Scientist: The target is the FeS cluster biogenesis domain-containing protein from Halodesulfovibrio: MFTVTKDARKSLDAHFEDRELASIRIYLAPGGCSGPNLALAMDEPNDDDTVLPADPYTFCINKELLDKTGALTVDIRYEGFVIESANPLGGGGGCSGCGGGCSS

The starting nanobody, numbered sequentially along its chain, is: QVQLQESGGGLVQAGGSLRLSCAASGNTDDILRMGWYRQAPGKEREFVAGIRLEDTYYADSVKGRFTISRDNAKNTVYLQMNSLKPEDTAVYYCAALLYFEPDNYWGQGTQVTVSS

In silico complex, binder last:
Amino acid sequence: MFTVTKDARKSLDAHFEDRELASIRIYLAPGGCSGPNLALAMDEPNDDDTVLPADPYTFCINKELLDKTGALTVDIRYEGFVIESANPLGGGGGCSGCGGGCSS
Amino acid sequence: QVQLQESGGGLVQAGGSLRLSCAASGNTDDILRMGWYRQAPGKEREFVAGIRLEDTYYADSVKGRFTISRDNAKNTVYLQMNSLKPEDTAVYYCAALLYFEPDNYWGQGTQVTVSS
């Protein structure tokens, strides 16, 4: 299951209002706060990816990574986009506990 | 990429007020959110206040005393600091996060010193 929250969509809508839509990659970034966490980048899907539609947006994620995460939710906090996974990844939810109050 | 220029720091007596400004230039249309962090000597940098679209965010330690706002062009953010206390003494950094980038861009910092 793949979900993009209303708040996250609002921020994406603001960004792409006057721009050509582009594919958005979900990837595992090296974490500083509590280990690696999921992040977003602009990137085109390749043969190793699964495409996750969230009309009008298109997300992609490496197939092996998706197997590890399970269901994904793209949300947003003041700190930026937060991608929550059904399955814990190392440090468990990355910087979700670091939003607003995280020192780094 | 963006460049951030802080201004408005200085020395003020306890109970006084200062207004910080942060002007952004460069790819300002790519900014997801802007905000203020501060770092006192011997302490870790901490979040102070932020703004994303029309939403504002504050650390508990500054709620009711500090107000963040943004100009009409959305390239400059302001931090109005009222009822200042000696514990507000720190270097204040402006930060911006761009869409689809994992790391903040930081200004050089502006010193705020609150004397008793």

All structures and binding outcomes here come from computation, not measurement.

The first step is L32F, in the binder's CDR1. What happens?

Colleague: L32 rests against the target's I76 and F81. Phenylalanine there is predicted to diminish binding sharply, and no reliable binding pose emerges. Both side chains are hydrophobic, so the larger, rigid ring may simply fit the space poorly.

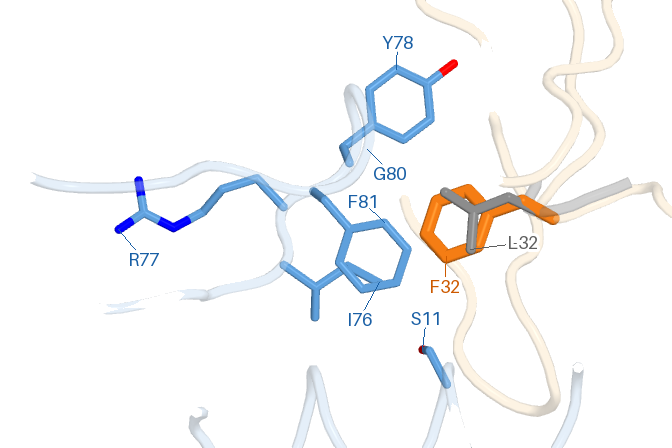
Binder edit L32F is shown with the old side chain in gray, the new one in orange, and target residues including I76 and F81 in blue. In every panel, a dashed line is a polar contact in that particular model; the text goes by what most predictions agree on, which may be fewer bonds.

Scientist: What about M34Q together with Y57L?

Colleague: Both positions meet the target's loop residue Y78: M34 through a backbone hydrogen bond, and Y57, in CDR2, through packing. The pair is predicted to diminish binding greatly. The complex is too uncertain to show new contacts, and either edit could be responsible.

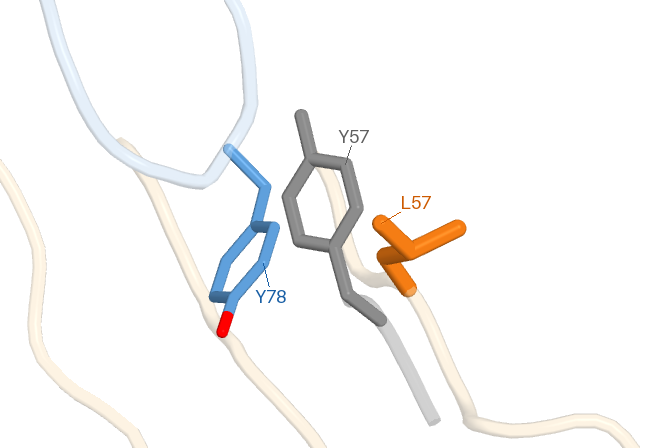
Binder edit Y57L is shown beside target Y78.

Scientist: And Y57I on its own?

Colleague: This replaces the ring lying against target Y78 with a branched aliphatic side chain. Predicted binding diminishes steeply, leaving no dependable pose. Two aromatic rings can share a broad contact, which isoleucine may be unable to reproduce.

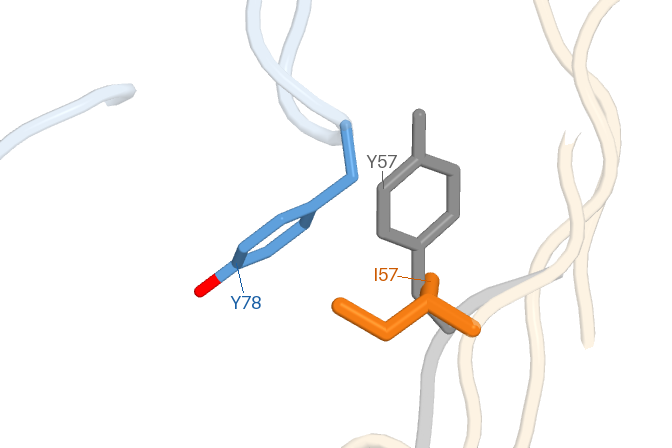
Binder edit Y57I appears with target Y78.

Scientist: How does L32Q fare with F100L?

Colleague: L32 touches target I76 and F81, while F100, in CDR3, sits among target L12, H15, F16, I24, L40 and M42. Together the edits are expected to diminish binding severely, and the nanobody cannot be placed with confidence. A polar amide at one hydrophobic patch and a smaller side chain at the other could each be costly.

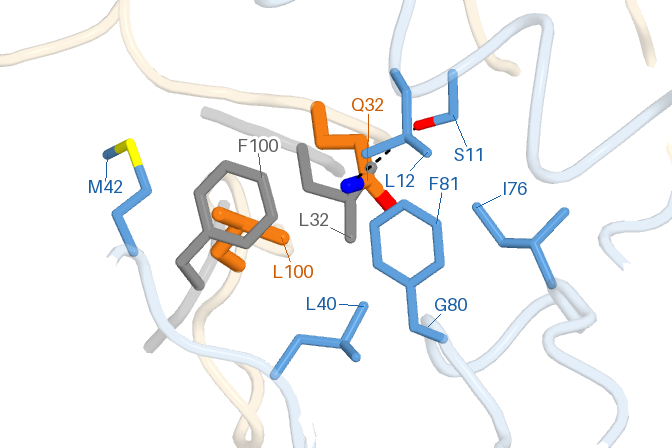
Binder edits F100L and L32Q are shown with target L12, L40, M42, I76 and F81.

Scientist: Suppose the step is Y57F plus Y99V?

Colleague: Y57 leans on target Y78. Y99, in CDR3, hydrogen-bonds to the backbone of target S11 and lies against S11, H15 and F81. This step is predicted to diminish binding heavily, with no trustworthy pose. Valine has neither tyrosine's reach nor its hydroxyl, a plausible cause, though the two edits are not separated here.

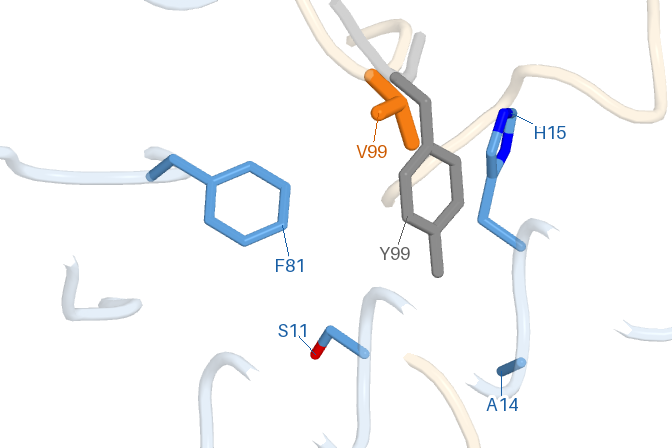
Binder edit Y99V is shown near target S11, A14, H15 and F81.

Scientist: What do D30V and L53Y do?

Colleague: D30, in CDR1, forms a salt bridge with target R19, and L53, in CDR2, touches K10 and S11 on the target's helix. Modelled binding diminishes greatly, and the arrangement of the partners becomes uncertain. Losing the charge pair could matter, as could crowding the helix with a ring.

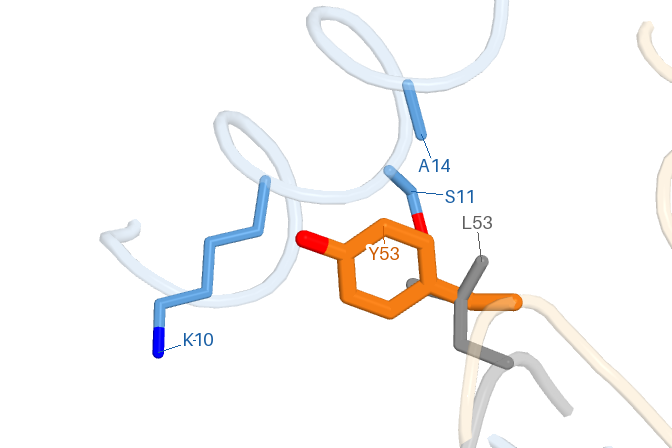
Binder edit L53Y appears beside target K10, S11 and A14.

Scientist: How about R52P with Y99W?

Colleague: R52, in CDR2, hydrogen-bonds to target S11 and contacts I76, while Y99 fits against target S11, H15 and F81. The combination is predicted to diminish binding sharply, without a credible pose to inspect. Proline removes a hydrogen-bonding side chain and constrains the backbone, and tryptophan may be too bulky. The starting design remains the parent sequence.

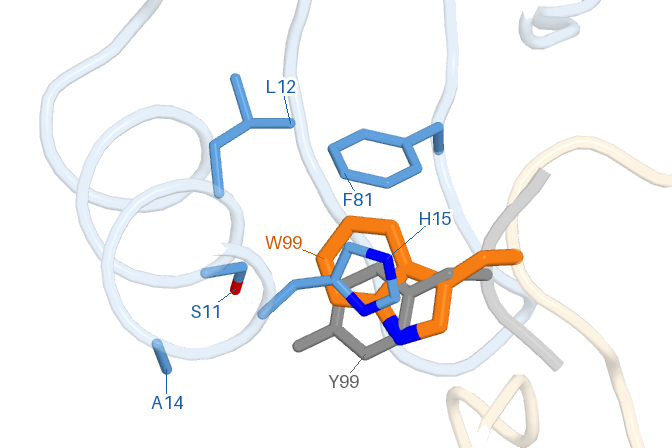
Binder edit Y99W is shown with target residues including S11, H15 and F81.

Scientist: What comes of T28V and Y57F?

Colleague: T28, in CDR1, has no stable contact with the target, and Y57 lies against target Y78. This pair is predicted to boost binding, so both edits enter the parent sequence. F57 keeps the Y78 contact, and V28 still makes no lasting one. Binder R52 trades its hydrogen bond to target S11 for one to the backbone of R77. Neither edit can take sole credit, but the hydroxyl at 57 seems dispensable, which points toward Y99V as the earlier problem.

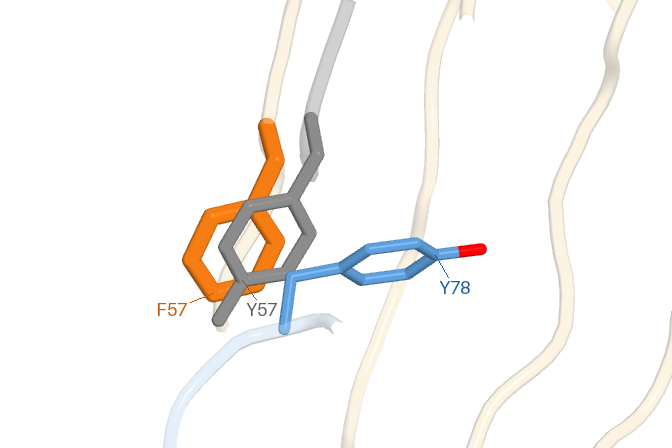
Binder edit Y57F is shown next to target Y78.

Scientist: From that parent sequence, what about D30S and L53Q?

Colleague: D30 pairs with target R19, and L53 now rests on target K10 and A14. The edits are expected to diminish binding. S30 holds R19 by a hydrogen bond in place of the salt bridge, and Q53 only grazes the helix. Binder L32 gains contact with target G80, while binder G35 loses its backbone hydrogen bond to target Y78. Weaker charge attraction and looser packing probably outweigh the gain.

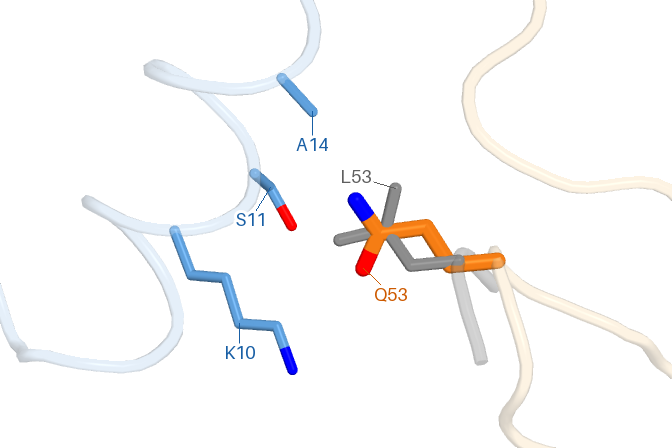
Binder edit L53Q appears with target K10, S11 and A14.

Scientist: And R33N combined with G50V?

Colleague: R33, in CDR1, lies against target Y78 and E79 and hydrogen-bonds to their backbones. G50, in CDR2, hardly reaches Y78. The step is predicted to boost binding, and both edits are carried forward. N33 keeps the bond to the Y78 backbone and V50 now presses against that residue, although binder G35 loses its bond to it. Valine may fill space that glycine leaves empty, but the shorter residue at 33 could also contribute.

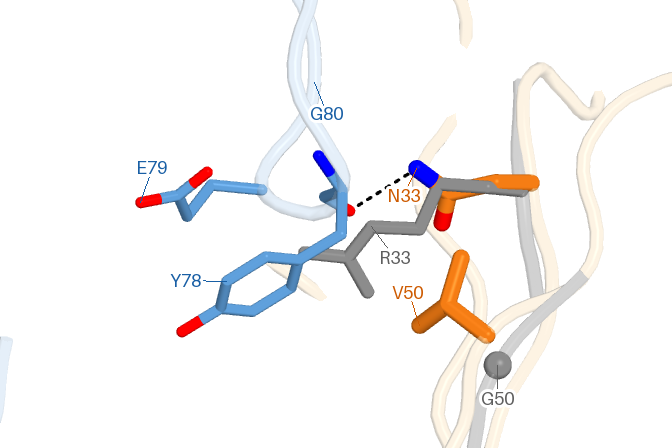
Binder edits R33N and G50V are shown with target Y78, E79 and G80.

Scientist: What does F100I do alone?

Colleague: In this parent sequence, F100 nestles among target L12, H15, F16, I24, L40, A41 and M42. Isoleucine is predicted to diminish binding drastically, and no reliable pose remains. This largely hydrophobic pocket between helix and strands seems to need the ring's size and flat shape.

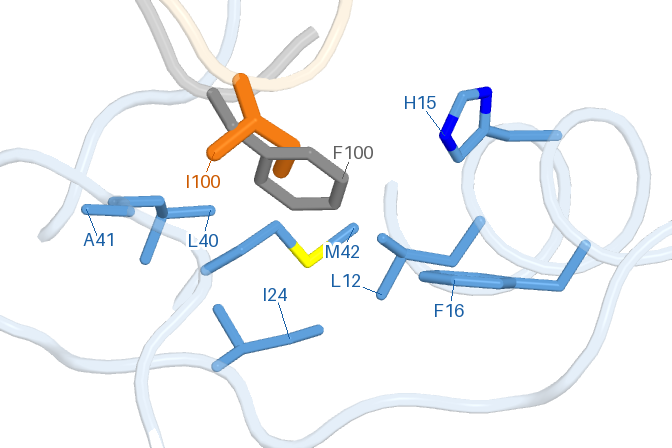
Binder edit F100I is shown among target L12, H15, F16, I24, L40, A41 and M42.

Scientist: What if F100L comes with P102I?

Colleague: F100 occupies that pocket, while P102, also in CDR3, just brushes target Y27 and A39. Computed binding diminishes greatly. L100 contacts target L40, A41, M42 and F81 but no longer packs against L12, H15, F16 or I24, and I102 only skims target A29 and A39. A partly empty pocket is the likely cause, though the edit at 102 may add to it.

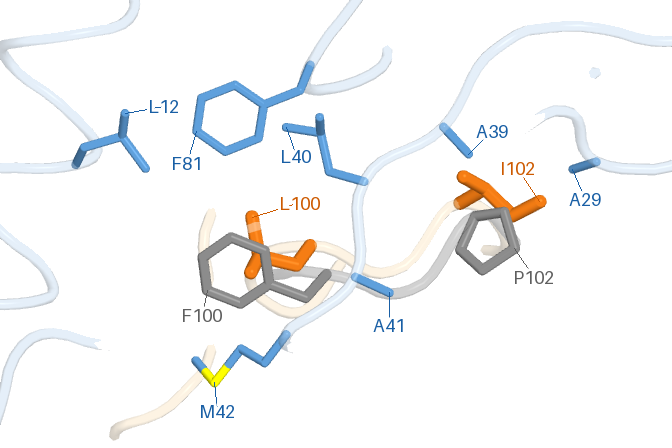
Binder edits F100L and P102I appear with target residues including A29, A39, L40, M42 and F81.

Scientist: And P102E by itself?

Colleague: The proline makes only glancing contact with target Y27 and A39. Glutamate is predicted to boost binding and joins the parent sequence. E102 hydrogen-bonds to target N37 and rests against A39, suggesting that a longer polar side chain can engage a strand that proline scarcely uses.

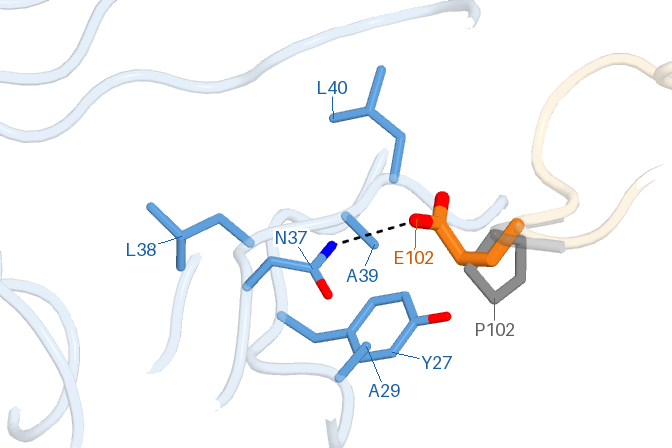
Binder edit P102E is shown near target residues including Y27, N37 and A39.

Scientist: How does F57I fare in this background?

Colleague: F57 sits against target Y78. The edit is expected to diminish binding, even though I57 still touches Y78. The contacts alone don't explain the loss, but it agrees with Y57I in suggesting that a ring is the better partner.

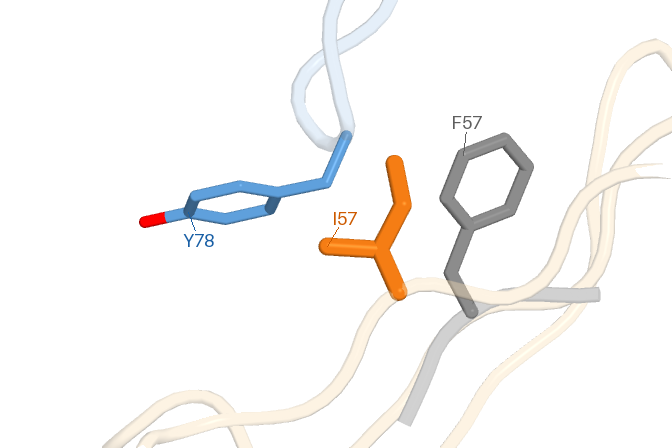
Binder edit F57I appears beside target Y78.

Scientist: What about V50I with F57L?

Colleague: V50 and F57 both contact target Y78. Changing them together is predicted to diminish binding strongly. I50 and L57 each still reach Y78, so the difficulty may be shape: extra bulk at 50, a missing ring at 57, or both.

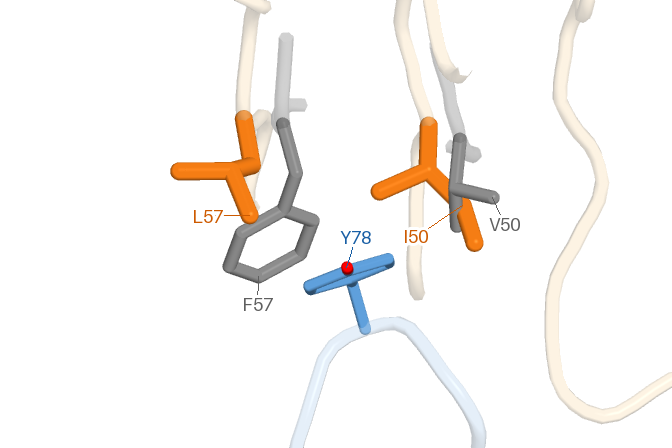
Binder edits V50I and F57L are shown around target Y78.

Scientist: Suppose L53I is paired with F57Y?

Colleague: L53 lies on target K10 and A14, and F57 on target Y78. Predicted binding diminishes. I53 touches K10 and S11, giving up A14, while Y57 keeps the Y78 contact. Isoleucine branches closer to the backbone and may suit the helix less well, though its effect is not isolated.

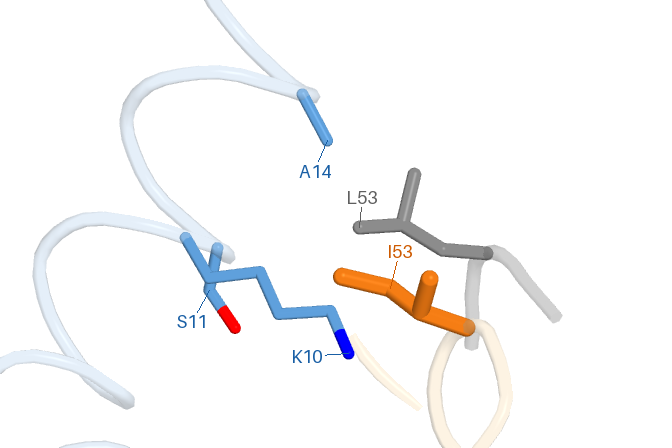
Binder edit L53I is shown with target K10, S11 and A14.

Scientist: And F57Y with D103E?

Colleague: F57 meets target Y78, whereas D103, in CDR3, has no persistent target contact. Binding is predicted to stay about the same, and the parent sequence is kept. Y57 contacts Y78, E103 finds no steady partner, and binder R52 regains its hydrogen bond to target S11. Either ring seems acceptable at 57, which makes L53I the likelier cause of the previous loss.

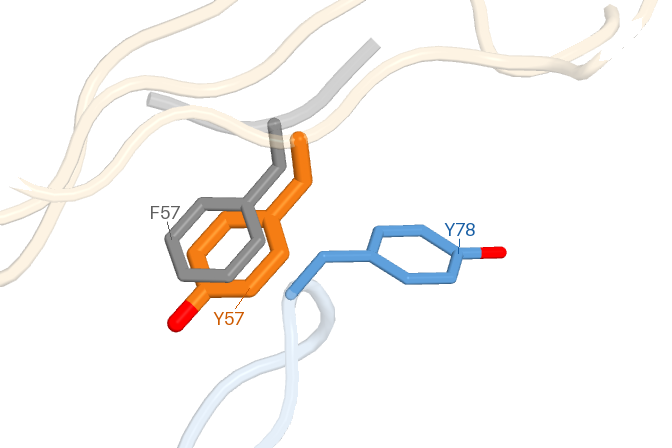
Binder edit F57Y appears next to target Y78.

Scientist: What happens with Y99H?

Colleague: Y99 hydrogen-bonds to the backbone of target S11 and fits against S11, H15 and F81. Histidine is predicted to diminish binding sharply. H99 retains H15 and F81 but loses both the bond and the packing with S11, probably because it cannot reach as far as tyrosine's hydroxyl.

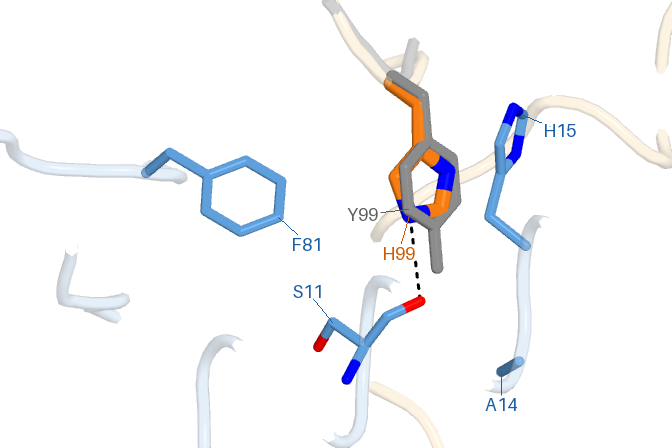
Binder edit Y99H is shown with target S11, A14, H15 and F81.

Scientist: Which design comes out best overall?

Colleague: The one carrying T28V, R33N, G50V, Y57F and P102E, which together are predicted to boost binding greatly over the start, with a confidently modelled interface: QVQLQESGGGLVQAGGSLRLSCAASGNVDDILNMGWYRQAPGKEREFVAVIRLEDTFYADSVKGRFTISRDNAKNTVYLQMNSLKPEDTAVYYCAALLYFEEDNYWGQGTQVTVSS

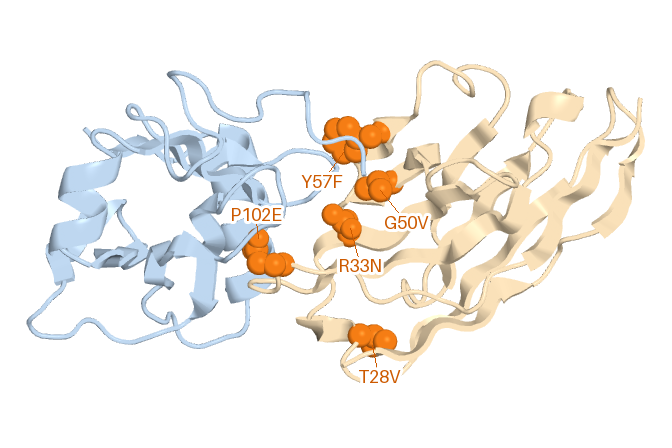
The whole final complex is shown with the target in pale blue, the binder in pale orange, and side chains that differ from the start as orange spheres.

Scientist: So what does this target want from a binder?

Colleague: The predictions favor two aromatic anchors in CDR3: phenylalanine at 100 to fill the hydrophobic pocket, and tyrosine at 99 to reach the backbone of target S11. Around target Y78, they favor binder F47, valine at 50 and phenylalanine or tyrosine at 57, with N33 bonding to the target backbone. Leucine is preferred at 32, against target I76 and F81, and at 53, against the helix.

Polar contacts complete the modelled interface. Binder D30 pairs with target R19, binder E54 and D55 with target K10, and binder R52 with the backbone of target R77. Glutamate at 102, bonding to target N37, is the only predicted gain traced to a single edit. Preferences drawn from paired edits are less certain, and F47, E54 and D55 are never varied.

The predictions argue against aliphatic replacements for the rings at 57, 99 and 100, histidine or tryptophan at 99, phenylalanine at 32, and probably removing the charge at 30.